Q: The target is an SDR family oxidoreductase from Pseudomonas.

Target sequence: MQKLIVTGAANGIGRATVEKAIEAGYFVIGTDKDAAGLKALTHRYGDDVLDTQVADFTDDAVIKRFIPEIYARHQSIYALINNAGIYHGKSIYAYSDDEVDDILNVNLKALVYLSKDFAEREMRHEASRCIVNIASVAGEVGSCDALYPRSGR

Starting minibinder: SLFELEDGQIRTFVVEINDDYYLVLIMKNGDKLNLVLWELDADEPDYEILSVELLPDGKTVRARVRAKADGKEYIVDVKIDGRRATATLRPAN

In silico complex, binder last:
């Protein structure tokens, strides 16, 4: 059973992504700052298909520890699905200065650091790995961008 | 075009440049592109991004960067082909 990490998993598009991934036969590692929302997911799904971790990515130390902590419990993770943003569908015309700073710093920083840490750990595998960035408030799922520059499996 | 990047959309790749592997992240903010270039073995990014543009082929993102190690400027071209990317790095002379 291939494993996926899903950020922003407790509500909205992230939760729908978790549910669809489980239906498709993946094991999901879901994370969100909303502990109650993650608990609702674990009530609905068993630990044979879902693992959750509460993480507040406004804390830099949490960002830096997150991927290492996941790999303490799991290995051979097929994909990272970044669903952290409310920045998709927002142009610079829709942002205030304070709102832009908070949103971009939290969501983009986490996305960059998690993606870097995930890629560093999974680049040693010859099998395909990917990063998906969900960029649409309308629920459009981004494409799986391949990690490996060389041809291979 | 084959490279479709909407406002706020983020594309993320790993590319090989001169036997080193880099995380490349490309994001569109209005009419401007943003790029992150980060070597996977490095604790911090090694390059300052000076400018980013989409080339007329619609597939290549070009960044002018300054290496922190020597202060020199380089051109990084990231060519996107579907779900994969390749990259080159050359002096900006």
């Amino acid at each position: 059973m291939q494993k996926l990490i899903v950020t922003g998993a407790a509500n909205g598009i992230g939760r729908a992504t978790v549910e669809k991934a489980i239906e498709a036969g993946y094991f999901v590692i879901g994370t969100d700052k909303d502990a109650a929302g993650l608990k609702a997911l674990t009530h609905r799904y068993g630990d044979d298909v879902l693992d959750t971790q509460v993480a507040d990515f406004t804390d830099d130390a949490v960002i830096k520890r997150f991927i290492p902590e996941i790999y303490a419990r799991h290995q051979s993770i097929y994909a990272l699905i970044n669903n952290a943003g409310i920045y998709h569908g927002k142009s610079i015309y829709a942002y205030s200065d304070d709102e832009v700073d908070d949103i971009l710093n939290v969501n983009l920083k986490a996305l960059v650091y998690l993606s870097k840490d995930f890629a560093e750990r999974e680049m040693r595998h010859e099998a395909s790995r990917c990063i998906v960035n969900i960029a649409s408030v309308a629920g459009e799922v981004g494409s799986c961008d391949a990690l490996y520059p060389r041809s291979g499996r | 075009s084959l490279f479709e990047l909407e406002d706020g959309q983020i594309r993320t790749f790993v590319v090989e440049i001169n036997d080193d592997y880099y995380l490349v992240l490309i994001m569109k903010n209005g009419d401007k592109l943003n790029l992150v270039l980060w070597e996977l073995d490095a604790d911090e990014p090694d390059y300052e991004i000076l400018s980013v543009e989409l080339l007329p082929d619609g597939k290549t993102v070009r960044a002018r960067v300054r290496a922190k190690a020597d202060g020199k400027e380089y051109i990084v071209d990231v060519k996107i082909d579907g779900r994969r990317a390749t990259a080159t790095l050359r002096p900006a002379n």

A: All structures and binding effects discussed here come from computer prediction, not from laboratory measurement.

Q: The first variant combines Ile10→His and Glu16→Ile. In the binder's first strand, Ile10 rests against target Tyr87, Leu111 and Asn133, while Glu16 has no steady contact. What happens?

A: Computed binding goes down, so the starting design remains the parent, the best so far. The binder shifts, and His10 keeps a backbone hydrogen bond to Asn133 but loses Tyr87; Ile16 makes no lasting contact. Polar histidine may suit this greasy spot less well, though either substitution could be responsible.

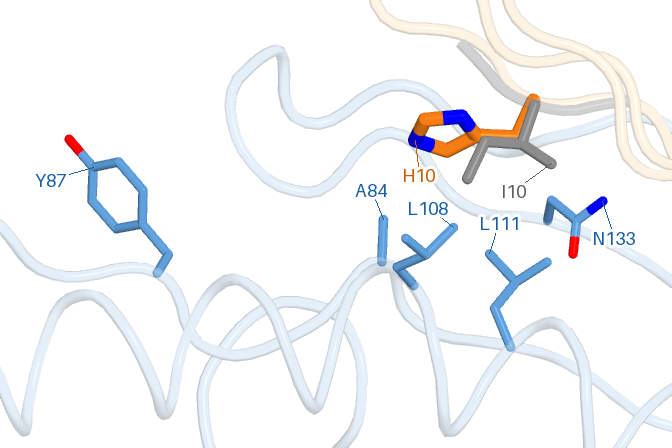
Ile10→His near target Tyr87, Leu111 and Asn133, with the old side chain gray, the new one orange and target residues blue. These views use one predicted model apiece and draw its polar contacts as dashes; a bond that most other predictions lack is treated as absent in the text.

Q: Next door, Arg11 forms a salt bridge with target Asp145. What does Arg11→Gly do?

A: It lowers computed binding. Gly11 only grazes target Ser143, and the binder moves. Losing the charge pair is a likely cause, and flexible glycine may also loosen the strand.

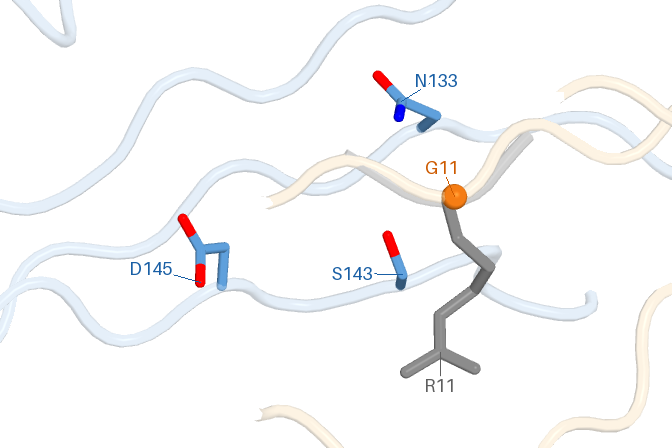
Arg11→Gly with target Asn133, Ser143 and Asp145.

Q: What about Arg83→Asn? This loop arginine lies against target Cys144 and shares a backbone hydrogen bond with Ala146.

A: Computed binding is about the same, and the parent stays. Asn83 preserves that bond and adds one to the backbone of Cys144, suggesting that the long, charged side chain is dispensable.

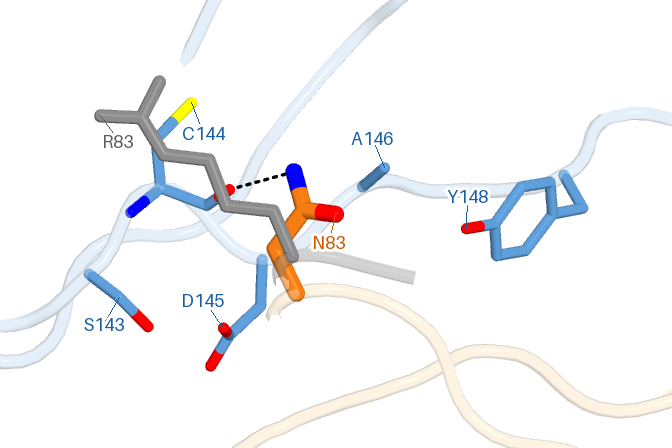
Arg83→Asn beside target Cys144, Asp145 and Ala146.

Q: Now take Trp38→Lys with Leu40→Ile. Trp38, in the third strand, covers target Val112, Tyr113 and Lys116. Leu40, in the following loop, meets Ala119, Glu120 and Met123 and bonds to Lys116 through its backbone.

A: The pair brings computed binding down. The binder shifts, placing Lys38 against target Ile13 and Ile40 against Ala138, and Arg11 loses its salt bridge. Lysine is plausibly a poor substitute for a ring on a hydrophobic patch beside another lysine, but the two effects cannot be separated.

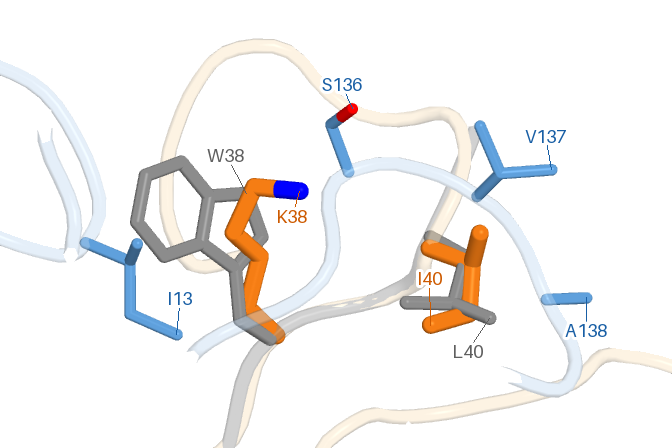
Trp38→Lys and Leu40→Ile near target Ile13 and Ala138, with the old binder overlaid on the new pose.

Q: How do Arg11→His, Glu39→Arg and Arg84→Ala fare together? Arg11 pairs with target Asp145, whereas Glu39 and Arg84 only brush target Lys116 and Ala146, respectively.

A: Computed binding falls, and the binder sits differently. His11 hardly reaches Asp145, Arg39 still skims Lys116, and Ala84 has no steady partner. Histidine is shorter and mostly uncharged, so the missing salt bridge is a suspect, as with glycine, though the other substitutions may contribute.

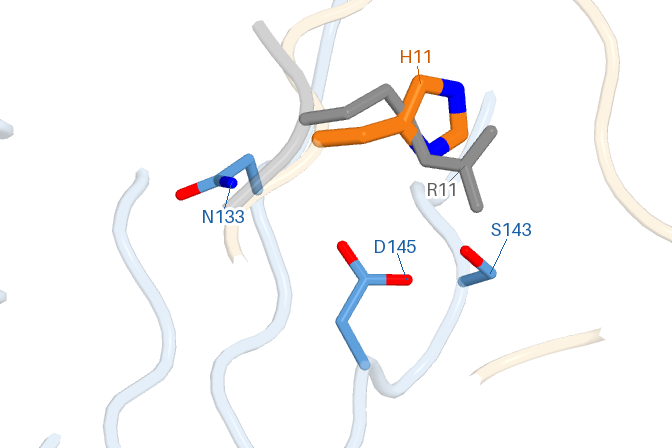
Arg11→His with target Asn133, Ser143 and Asp145.

Q: Another variant has Leu25→Trp and Glu39→Asp. Leu25, in the second strand, lightly touches target Leu108, Leu111 and Val112, and Glu39 grazes Lys116.

A: Down goes computed binding. Trp25 settles against target Ile103, Leu104 and Leu108, and Asp39 loses touch. The binder shifts and Ile10 gives up its backbone bond to target Asn133, so the large ring may gain its contacts at the first strand's expense.

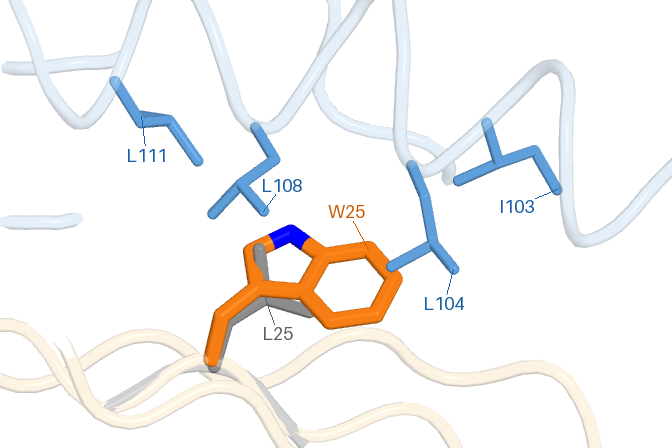
Leu25→Trp near target Ile103, Leu104 and Leu108, with the old binder overlaid on the new pose.

Q: And Gln9→Gly with Tyr21→Phe? Gln9 has no regular partner, while Tyr21, in the second strand, leans on target Met123.

A: Computed binding drops. Neither new residue holds a contact, and as the binder moves, its Val14 also leaves Met123. The lost hydroxyl or a more flexible first strand could be to blame; the contacts do not say which.

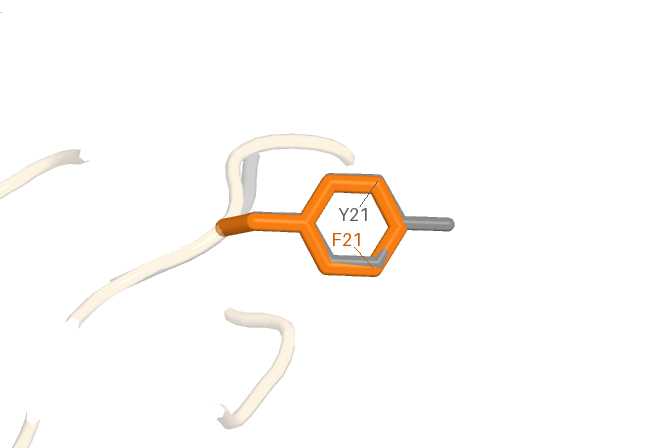
Tyr21→Phe with the old binder overlaid on the new pose and no target residue near enough to draw.

Q: Val14, in the first strand, touches target Met123 and Leu147, and loop residue Glu44 has no steady contact. What follows from Val14→Ile plus Glu44→Gly?

A: The result is lower computed binding. In a shifted pose, Ile14 keeps Leu147 but trades Met123 for Ala119 and Tyr148, while Gly44 stays unengaged. The extra carbon may fit poorly, or glycine may slacken the loop.

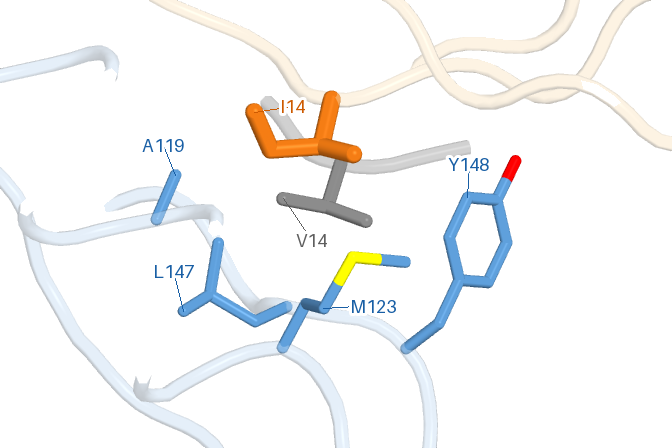
Val14→Ile among target Ala119, Met123, Leu147 and Tyr148.

Q: Consider Phe13→Trp, Val14→Phe and Leu23→Phe. The old residues contact target Asp145, Met123 and Leu147, and Ser115 and Lys116, respectively.

A: Computed binding declines, and the binder docks in a different way. Trp13 has no lasting contact, Phe14 lies on target Gly139, Glu140 and Val141, and Phe23 meets Ile13 and Ile134. Together, the larger side chains probably overfill the original interface.

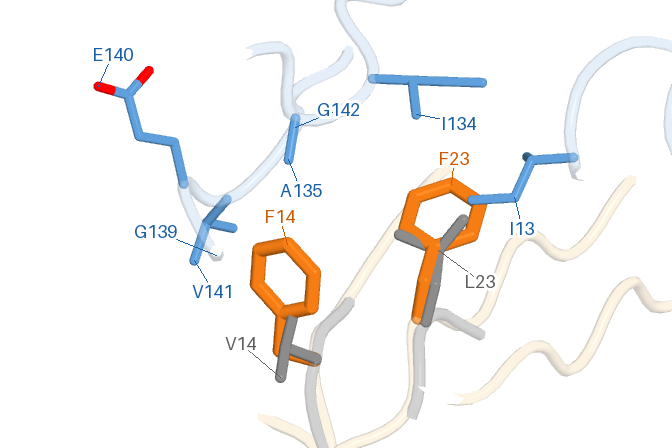
Val14→Phe and Leu23→Phe near target Ile13, Ile134 and Glu140, with the old binder overlaid on the new pose.

Q: What of Glu4→Lys, Glu6→Asn and Trp38→Phe? Both loop glutamates lack steady contacts, and Trp38 sits on target Val112, Tyr113 and Lys116.

A: Computed binding goes up, and this variant becomes the parent. Phe38 keeps the same partners, while Lys4 and Asn6 remain free. The binder shifts, bringing its Asn29 to target Ile92 and its Glu44 into a salt bridge with target Lys64. The smaller ring may seat better, or reduced negative charge may help; no substitution can take sole credit.

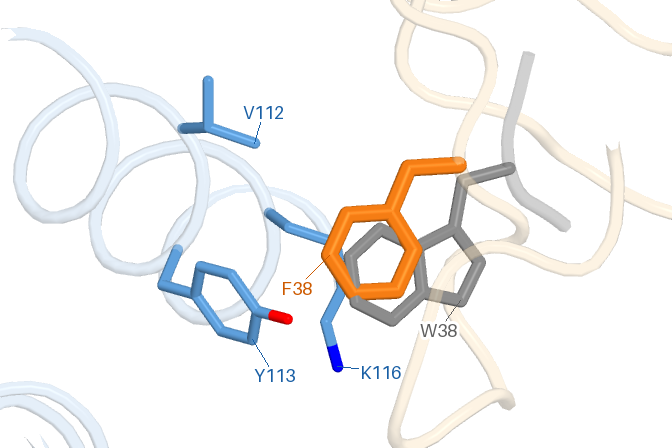
Trp38→Phe against target Val112, Tyr113 and Lys116.

Q: The next variant carries Asn29→Leu and Asn34→Arg. Asn29, in the second strand, contacts target Ile92 and Tyr93; Asn34, in the third, has no steady partner.

A: Computed binding rises, so both substitutions carry forward. Leu29 nestles against target Ile92 and Leu104, a plausible hydrophobic match. Arg34 only brushes Leu104, so these contacts reveal little about its share.

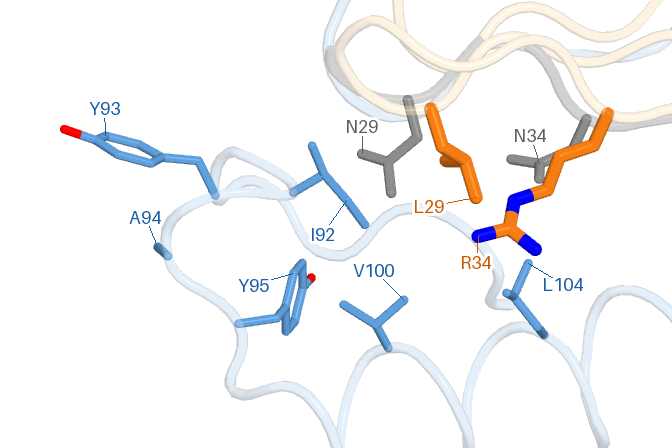
Asn29→Leu and Asn34→Arg near target Ile92, Tyr93 and Leu104.

Q: How about Glu16→Val with Leu40→Pro? Glu16 is still unengaged, and Leu40 lies across target Lys116, Ala119, Glu120 and Met123.

A: Computed binding goes down sharply, and the parent stands. Pro40 holds none of those contacts, and Val16 just grazes the target's last arginine. Proline lacks leucine's reach and constrains the loop, which likely matters, although Glu16 changes too.

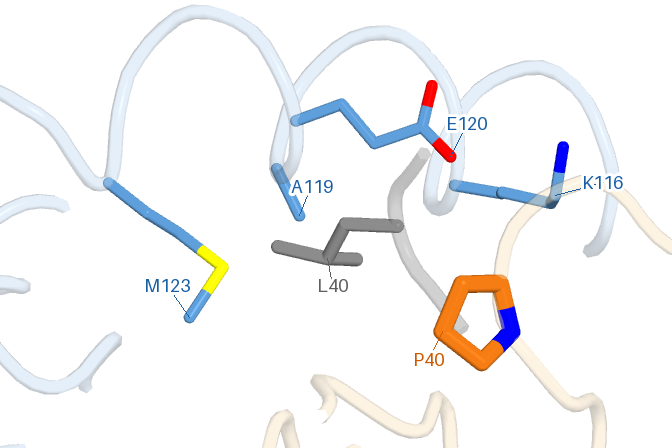
Leu40→Pro with target Lys116, Ala119, Glu120 and Met123.

Q: Glu39 makes only glancing contact with target Lys116. What does Glu39→Asn do alone?

A: It leaves computed binding essentially unchanged and is not kept. Asn39 skims Lys116 in the same way, so the negative charge here seems to matter little.

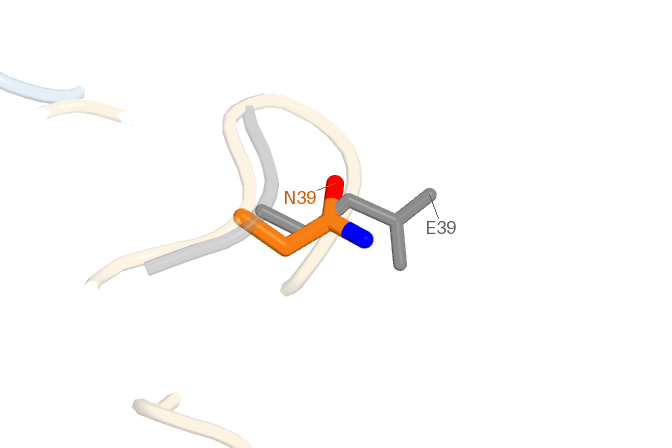
Glu39→Asn, with no target residue close enough to show.

Q: Then comes Asp7→Ile with Leu25→Phe. Loop residue Asp7 brushes target Ile92, and Leu25 now rests on target Leu111.

A: This pairing reduces computed binding. Ile7 contacts Ile92 and Tyr93, and Phe25 adds Val112, but the binder's Ile10 loses Leu111 and its Thr12 loses a hydrogen bond to target Asp145. As with tryptophan, a ring at position 25 may disturb the first strand, though neither ring appears alone.

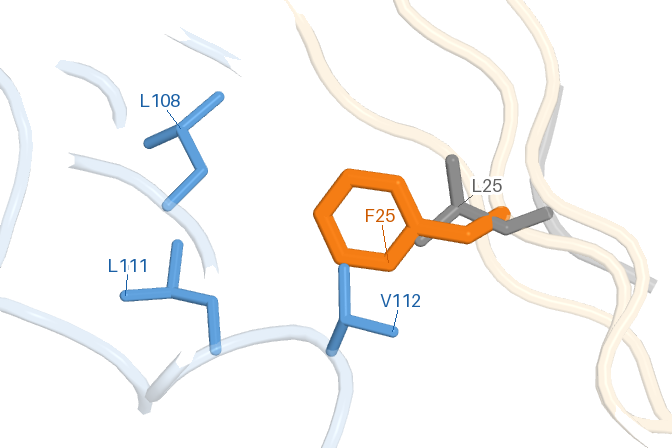
Leu25→Phe beside target Leu108, Leu111 and Val112.

Q: Gly8, in the loop before the first strand, has no steady contact. What is the effect of Gly8→Pro?

A: Computed binding climbs, making this the new parent. Pro8 and the binder's Ile10 both reach target Ala135, while its Leu29 trades target Leu104 for Tyr95. Proline probably stiffens the approach to the strand while offering a small hydrophobic surface.

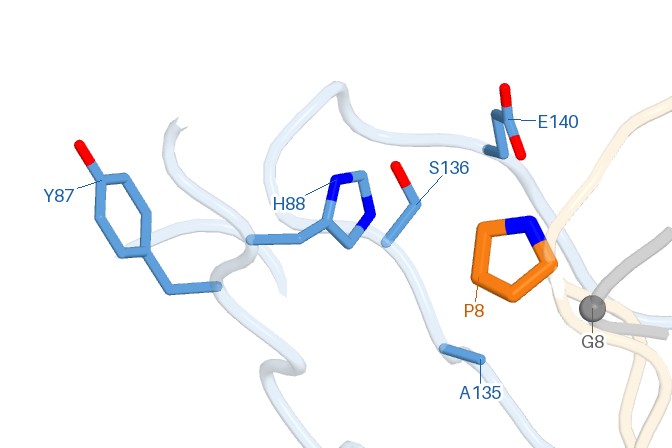
Gly8→Pro near target His88, Ala135 and Ser136.

Q: In this parent, Arg34 forms salt bridges with target Asp97 and Asp101, bonds to the Asp97 backbone and lies along Val100 and Leu104. What happens with Arg34→Leu?

A: Computed binding falls steeply, so the parent stays. Leu34 keeps Val100 and Leu104 and adds Leu108, but the salt bridges and hydrogen bond vanish. Arginine apparently suits this site because its carbon chain covers hydrophobic residues while its charged tip meets the aspartates.

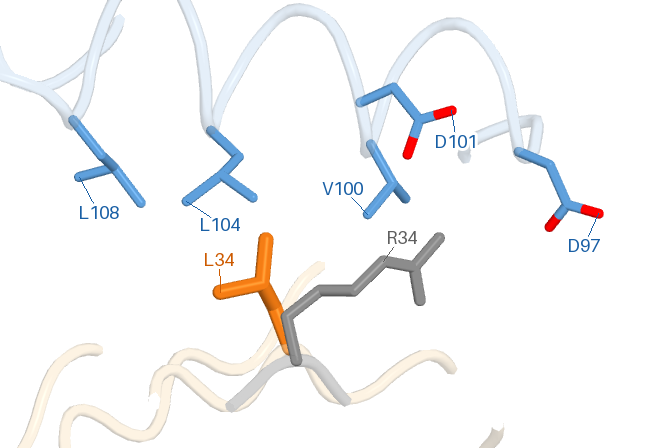
Arg34→Leu with target Asp97, Val100, Asp101, Leu104 and Leu108.

Q: Which design is best overall?

A: It is the one carrying Glu4→Lys, Glu6→Asn, Gly8→Pro, Asn29→Leu, Asn34→Arg and Trp38→Phe. Its computed binding is far above that of the start, and its interface is predicted with confidence.

Final sequence: SLFKLNDPQIRTFVVEINDDYYLVLIMKLGDKLRLVLFELDADEPDYEILSVELLPDGKTVRARVRAKADGKEYIVDVKIDGRRATATLRPAN

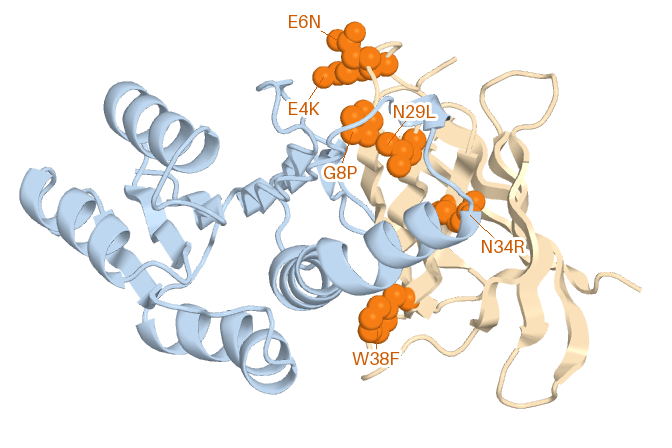
The final complex, with the target pale blue, the binder pale orange and side chains that differ from the start as orange spheres.

Q: What does this target want from a binder?

A: The predictions favor a sheet that covers the target's hydrophobic helical surface, with charged partners around it. The clearest single-substitution evidence supports binder Arg34 facing target Asp97 and Asp101, Arg11 facing Asp145, and a rigid Pro8 against Ala135.

Support for the rest comes from combined substitutions. Binder positions 10, 14, 23 and 29 appear to suit aliphatic side chains, meeting target Leu111, Leu147, Lys116 and Ile92, respectively. Position 38 suits an aromatic ring over target Val112 and Tyr113, and position 40 a leucine reaching Ala119 and Met123, which binder Tyr21 also touches. Positions 39 and 83 tolerate asparagine.

The predictions argue against removing either key arginine, placing lysine at 38 or proline at 40, and adding bulk at 14, 23 or 25. Extra hydrophobic contact seems a poor trade when it costs a salt bridge or dislodges the first strand.